Student: The site on this target, a YolD-like family protein from Bacillota, has an aromatic landmark: a phenylalanine at the end of a helix. The binder is a nanobody, and both chains are numbered sequentially, with no antibody scheme.

Target: MKEEDRGMKKWAPYKSLIEQGAALNKLRYQKNKIEKPKISNERAEEINSILSFYDNETLAIKYFKDGYLYWIEGKLDKIDPLFKCLEINKHTIAFKDIIEVIKK

Starting binder: QVQLVESGGGSVQAGGSLRLSCAASGYTSSILAYGWFRQAPGKEREGVAALYLILETTYYADSVKGRFTVSLDNAKNTVYLQMNSLKPEDTALYYCAAPAPTRTRSGSLVSYVYWGQGTQVTVSA

The predicted pose of the binder on its target:
Amino acid sequence: MKEEDRGMKKWAPYKSLIEQGAALNKLRYQKNKIEKPKISNERAEEINSILSFYDNETLAIKYFKDGYLYWIEGKLDKIDPLFKCLEINKHTIAFKDIIEVIKK
Amino acid sequence: QVQLVESGGGSVQAGGSLRLSCAASGYTSSILAYGWFRQAPGKEREGVAALYLILETTYYADSVKGRFTVSLDNAKNTVYLQMNSLKPEDTALYYCAAPAPTRTRSGSLVSYVYWGQGTQVTVSA
């Protein structure tokens, strides 16, 4: 959904269309940020089990970054307990930002 | 290679406490979880507690929840199992275990691979 479904209002007609579009996109980006979801104990146990016993499976990982949730798929390149992060498809995800992990 | 050595077992009366230790040595930087297991005579081995290092959470079997606590001393690479309010039903050989990132010959995914030799806990009525 784009710009209008969530109670969106008409943008101001007095700036250039490009400037108004960019300003509205920045405002929506900031406005739509969420807090990091809490993970249930059952979800945490599943994440811990999959990652602690990782054996080169392809995973889908849901993670939190700057107010938004994302999915990434792949095999883990590294699990780093010292720096408390993992690497997947050239992305580094901190353990604290992991929301969900699914074996594919 | 990881080696695990348990200690701290013994005999105690019901209602008493014991603290088990599991000293880890070798390539301990790759350890992402520790598990405590127990096996009573004539019974199958059962999970008692686990400590996960990724999301830093713990798990306890229902039979020990509220009485047992697992913890880790990173400086000593030692995992502890504090057992309070012990019951005769807690009598068993207790094992410390850790996973490794390997597949089994049957193609199964990795489970706990490194095991200690166990330490006996005996709780008398």

Where does the nanobody sit?

Tutor: Its CDR3 meets that phenylalanine, F53, and the neighbouring D55. CDR2 lies along the target's helix from A44 to L51, while CDR1 reaches target S52, I79 and P81. Every structure and binding change here is computed, with no measurement to confirm it. Each round edits the best design so far, called the parent.

Student: Does T102I reduce binding to the target?

Tutor: Yes, it is predicted to. Binder T102, in CDR3, only grazes target D55. Isoleucine replaces a hydroxyl with hydrocarbon, which may suit that charged neighbourhood poorly, but the variant cannot be placed reliably. The parent stays.

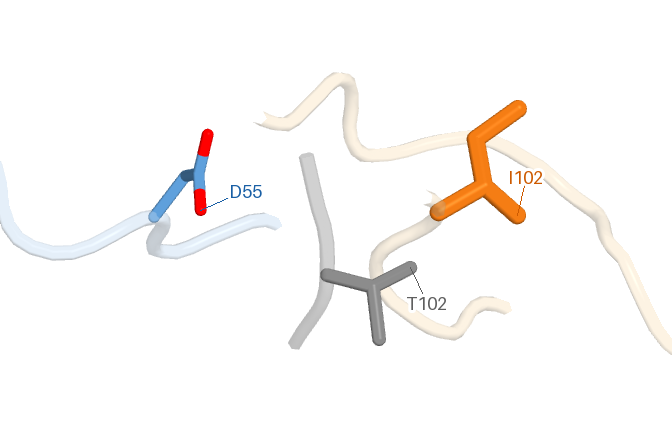
T102I near target D55, with the old side chain in gray, the new one in orange and target residues in blue. Each close-up shows one of several predicted models, with close polar atoms joined by dashes; the description keeps to bonds found in a majority of the models.

Student: Tell me if L53D compromises binding.

Tutor: Yes, predicted binding suffers, so the edit is dropped. Binder L53, in CDR2, makes only glancing contact with target F95, and the aspartate's position is uncertain. So light a contact explains little, though a charge might unsettle this hydrophobic stretch of the loop.

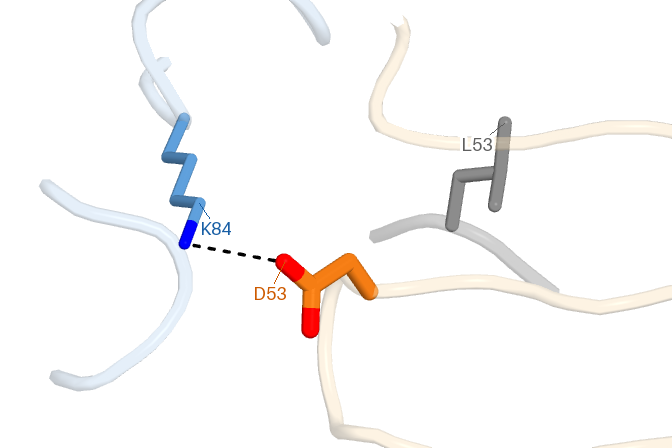
L53D, shown with target K84.

Student: Could L55I weaken the interaction?

Tutor: Yes, it likely does. Binder L55, also in CDR2, nestles against target A44, I47 and N48, and its backbone hydrogen-bonds to N48. With isoleucine, no dependable pose emerges. The two are equally large and similarly greasy, so I infer that shape matters: isoleucine branches closer to the backbone. Leucine stays.

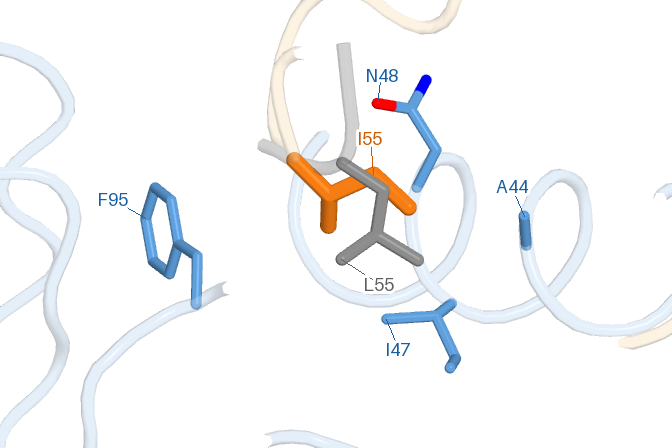
L55I among target A44, I47, N48 and F95.

Student: Would you expect L55W with Y112W to destabilise the complex?

Tutor: Yes, the complex is likely destabilised, and neither edit is kept. In the parent, binder L55 fits against the helix and Y112, in CDR3, rests on target F53. Tryptophan enlarges both and may crowd either spot, but the new arrangement is unclear and the blame cannot be divided.

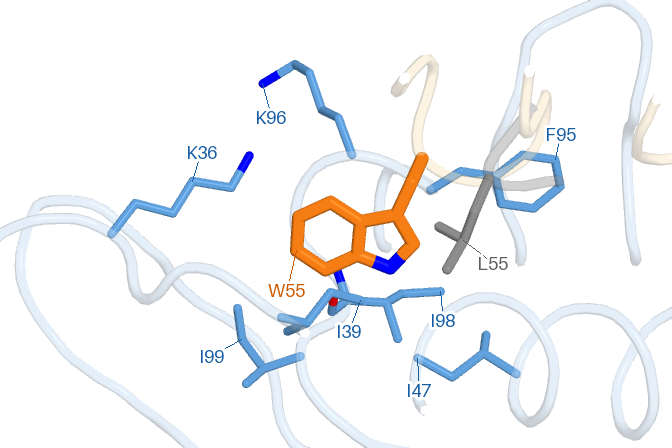
L55W with target K36, I39, I47, F95, K96, I98 and I99.

Student: Evaluate R103T with V110T: better binder, worse binder, or equivalent?

Tutor: A better binder, as modelled, and the new parent. Both positions are in CDR3. Binder R103 lies against target D55 and hydrogen-bonds to it through the backbone, whereas T103 has no lasting contact. Binder V110 also leans on D55, while T110 just brushes D55 and F53. These thinner contacts don't explain the gain. Threonine may be more comfortable than valine beside a carboxylate, but neither edit is tested alone.

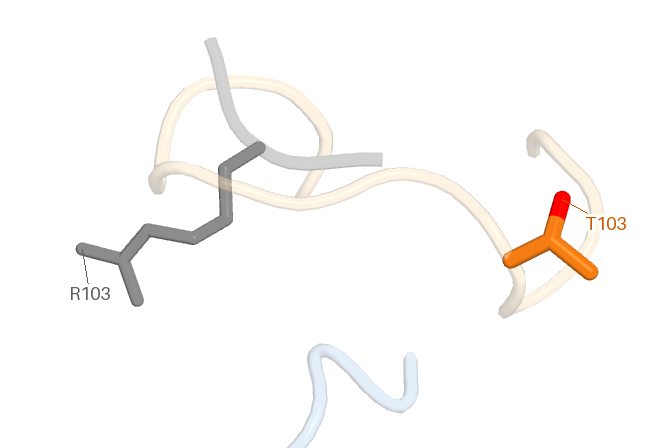
R103T, with the old binder laid onto the new pose and no target residue close enough to draw.

Student: Rank L55R with S111T against the parent: which binds more strongly?

Tutor: The parent is predicted to, and it stays. Arginine puts a long, charged chain where binder L55 meets the nonpolar A44 and I47 of the target. In CDR3, threonine adds a methyl group to S111, which skims target F53. Either could interfere, and the variant has no trustworthy placement to tell us which.

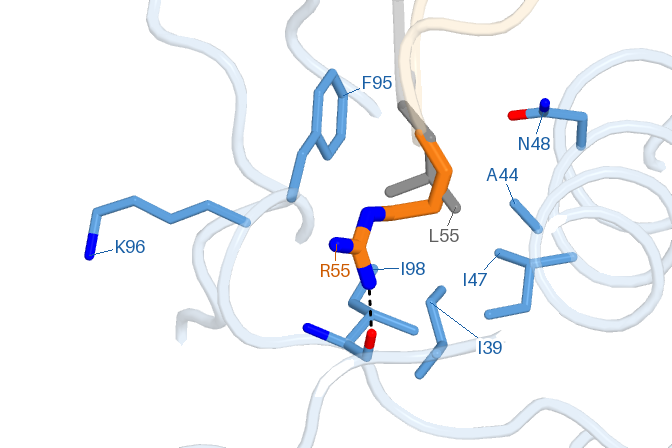
L55R with target I39, A44, I47, N48, F95, K96 and I98.

Student: Does L55Y with T110Y reduce binding?

Tutor: Yes, predicted binding falls sharply, and both are discarded. Large phenol rings replace binder L55 at the helix and the small T110 beside target F53 and D55. Crowding is plausible at either site, although the docking is too uncertain to show it.

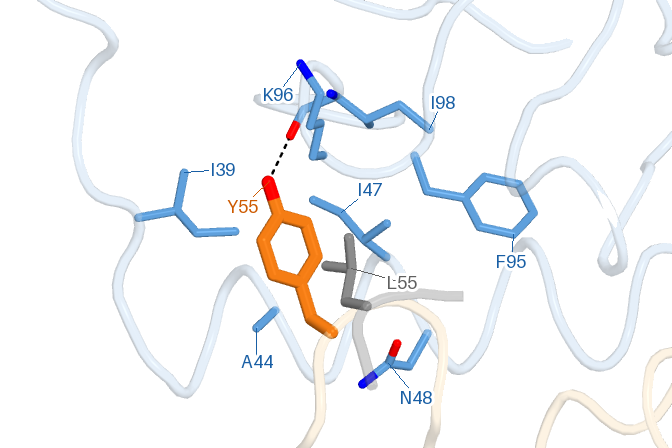
L55Y with target I39, A44, I47, N48, F95, K96 and I98.

Student: Tell me if Y52H with E56T compromises binding.

Tutor: Yes, severely, in the prediction. In the parent's CDR2, Y52 lies against target N48 and E56 forms a salt bridge with target K84. Histidine offers a smaller ring, and threonine has no charge to pair with lysine. The variant finds no convincing pose, and either loss could be responsible. The parent is retained.

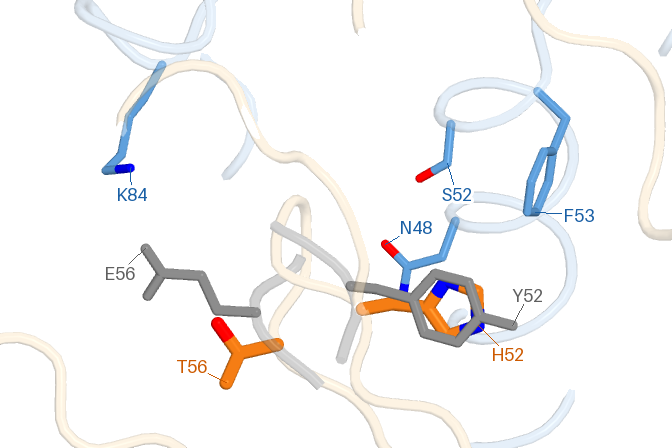
Y52H and E56T with target N48, S52, F53 and K84.

Student: Could L53P with I54L weaken the interaction?

Tutor: Yes, it likely weakens it greatly, so neither goes forward. Binder L53 is marginal to the interface, but I54 presses against target L51 and F95, a hydrophobic patch. Proline restricts the CDR2 backbone, and leucine moves the neighbouring side chain's branch point. With the resulting pose unresolved, this round cannot separate those effects.

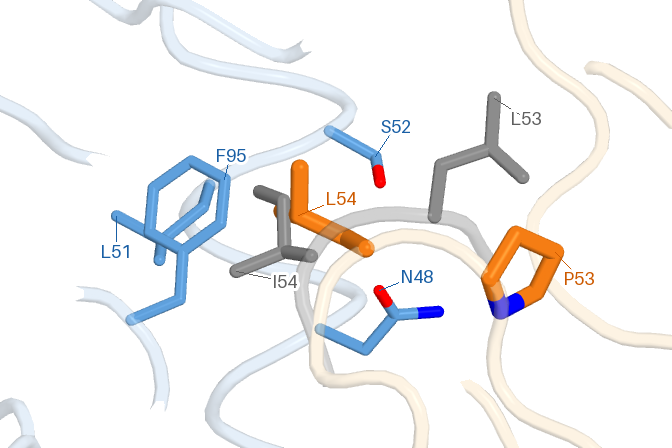
I54L and L53P with target N48, L51, S52 and F95.

Student: Would you expect L32P with I54T to destabilise the complex?

Tutor: Yes, it is likely less stable, and the parent stands. Binder L32, in CDR1, covers target S52, I79 and P81, whereas proline keeps only S52. Binder T54 still touches target F95 and gains a hydrogen bond to N48, but loses L51. Elsewhere, binder Y52 picks up target S52, the backbone of binder L53 hydrogen-bonds to target K84, and binder L55 no longer rests against N48. The new polar contacts apparently fail to repay the lost hydrophobic ones.

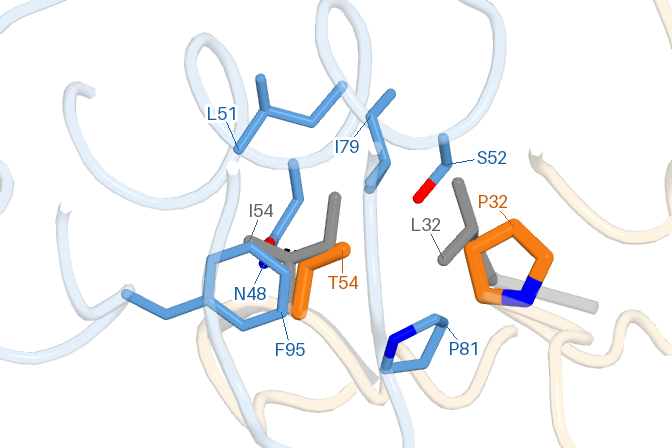
I54T and L32P with target N48, L51, S52, I79, P81 and F95.

Student: Evaluate L55N: better, worse, or equivalent?

Tutor: A much worse binder, by prediction, so it is set aside. Asparagine resembles leucine in outline but would bring a polar amide to target A44 and I47, and the variant has no well-defined pose. Taken with L55I, this suggests that binder position 55 needs both leucine's shape and its hydrophobicity. The paired edits at that position agree, without proving it.

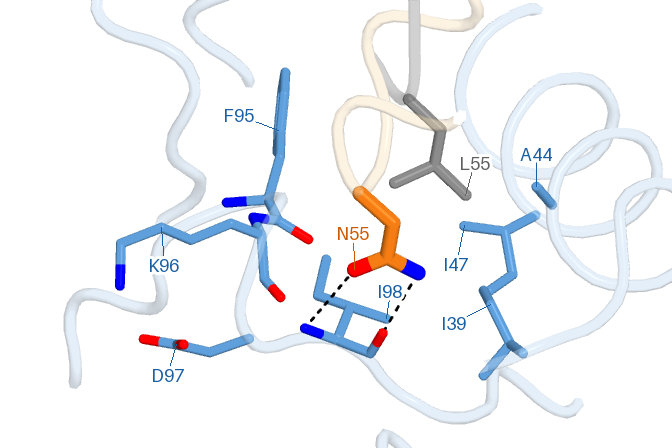
L55N with target I39, A44, I47, F95, K96, D97 and I98.

Student: Rank I54L against the parent.

Tutor: The parent appears far stronger and is kept. The fit of binder I54 against target L51 and F95 gives way to an uncertain pose. This edit alone is therefore enough for a loss like the one seen with L53P. Threonine, which branches near the backbone as isoleucine does, retains a pose in its paired round. I infer that early branching helps here, with isoleucine adding the nonpolar reach to L51.

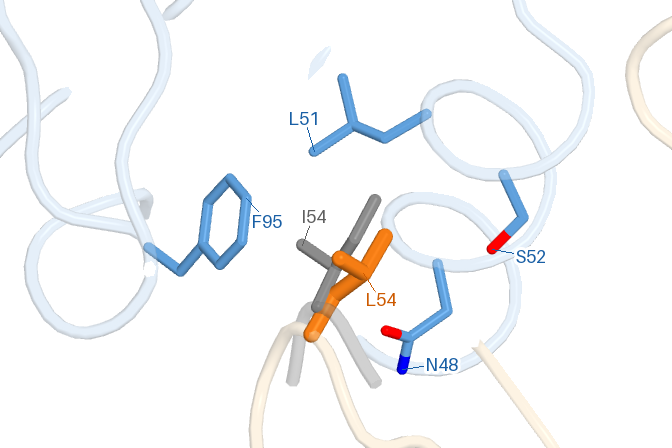
I54L with target N48, L51, S52 and F95.

Student: Does P99V with V113A reduce binding?

Tutor: No, it increases predicted binding greatly, and this becomes the parent. Binder position 99 sits against target F53 as either proline or valine, while position 113 has no consistent contact before or after. The contacts thus leave the gain unexplained. Removing proline's ring or trimming V113 might let CDR3 settle differently, but the credit belongs to the pair.

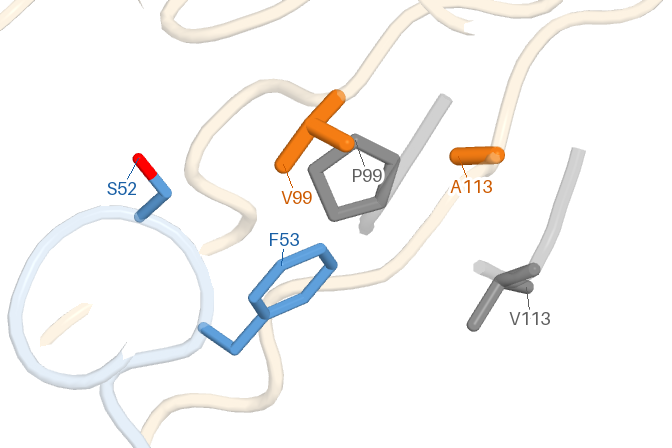
P99V and V113A with target S52 and F53.

Student: Tell me if Y112E compromises binding.

Tutor: It doesn't; it is predicted to strengthen it greatly, and it is carried forward. Binder Y112 lies on target F53, whereas E112 makes no persistent target contact. The gains appear earlier in CDR3: binder S108 now touches and hydrogen-bonds to target N56, and binder L109 meets target Y54. Perhaps replacing the ring with a water-loving side chain frees the loop to lie closer to the target. A residue can make a contact and still hold a design back.

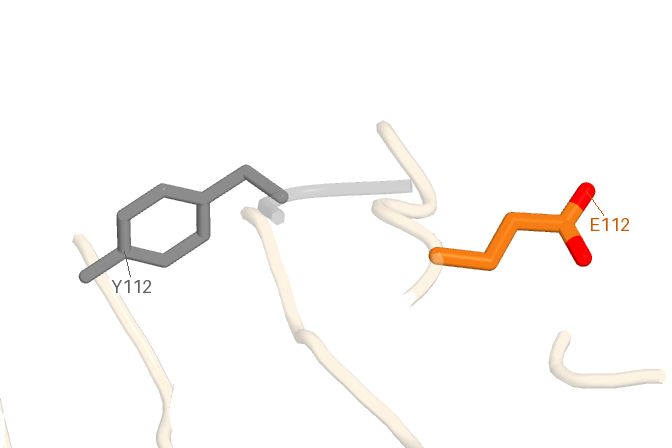
Y112E, with the old binder laid onto the new pose and no target residue near enough to draw.

Student: Could L109I weaken the interaction?

Tutor: Unlikely; it should stay similar, so the parent remains. Binder L109 now sits among target Y54, L76, K78 and I79, with a backbone-to-backbone hydrogen bond to N56. Isoleucine keeps that bond, Y54 and K78, and trades L76 and I79 for D77. This spot seems more forgiving of shape than the CDR2 patch, perhaps because the backbone bond holds either residue in place.

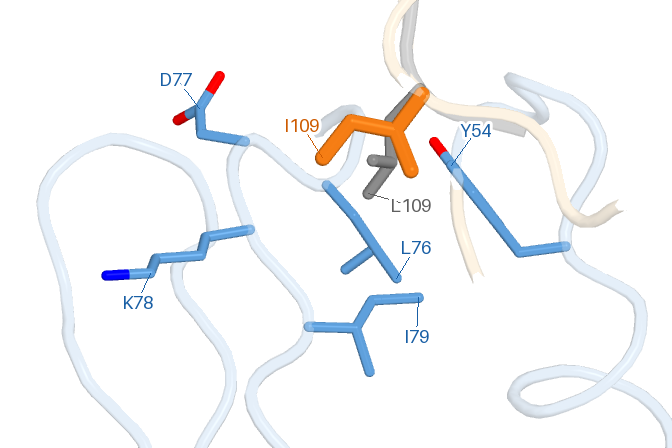
L109I with target Y54, L76, D77, K78 and I79.

Student: Would you expect S30T to destabilise the complex?

Tutor: No, stability likely stays about the same, and the edit is not adopted. Binder position 30, in CDR1, only grazes target P81 as either serine or threonine. An extra methyl at the rim probably has little to gain or disturb.

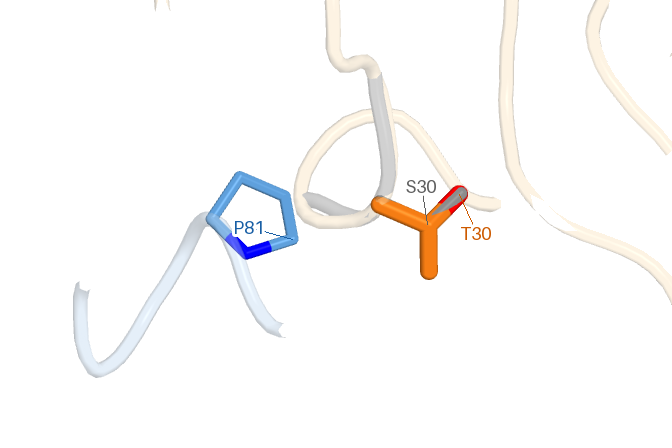
S30T beside target P81.

Student: Which design comes out best overall?

Tutor: The one carrying P99V, R103T, V110T, Y112E and V113A, all in CDR3. It is predicted to bind far better than the start, with a confidently modelled interface.

Final binder: QVQLVESGGGSVQAGGSLRLSCAASGYTSSILAYGWFRQAPGKEREGVAALYLILETTYYADSVKGRFTVSLDNAKNTVYLQMNSLKPEDTALYYCAAVAPTTTRSGSLTSEAYWGQGTQVTVSA

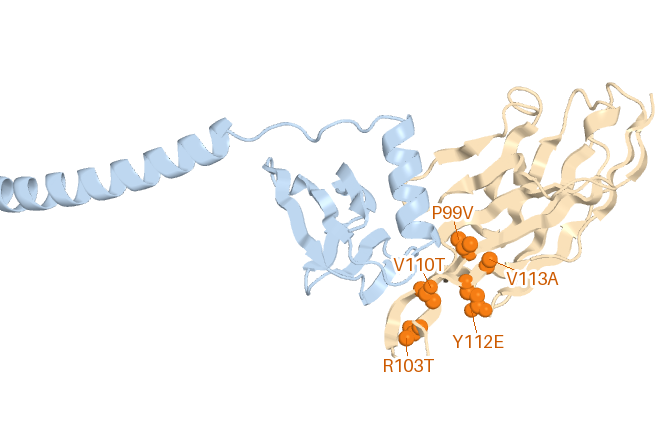
The whole final complex, with the target in pale blue, the binder in pale orange and side chains that differ from the start as orange spheres.

Student: So what does this target want from a binder?

Tutor: The predictions favor closely fitted hydrophobic side chains: binder I54 against target L51 and F95, L55 against A44 and I47, and L32 across S52, I79 and P81. Around them, binder Y52 and T57 engage target N48, and the acidic E56 pairs with target K84, though these and L32 are never edited alone.

In CDR3, they favor compact residues along the target stretch from S52 to N56. Binder V99 rests against target S52 and F53, S111 touches F53 and hydrogen-bonds to the backbone of S52 and Y54, T110 bonds to D55 and the Y54 backbone, and S108 bonds to N56. Binder position 109 accepts leucine or isoleucine, and 112 does better as glutamate than as tyrosine.

They disfavor aspartate at binder position 53, isoleucine at 102, and polar or bulky replacements at 54 and 55, where even exchanging leucine and isoleucine lowers predicted binding.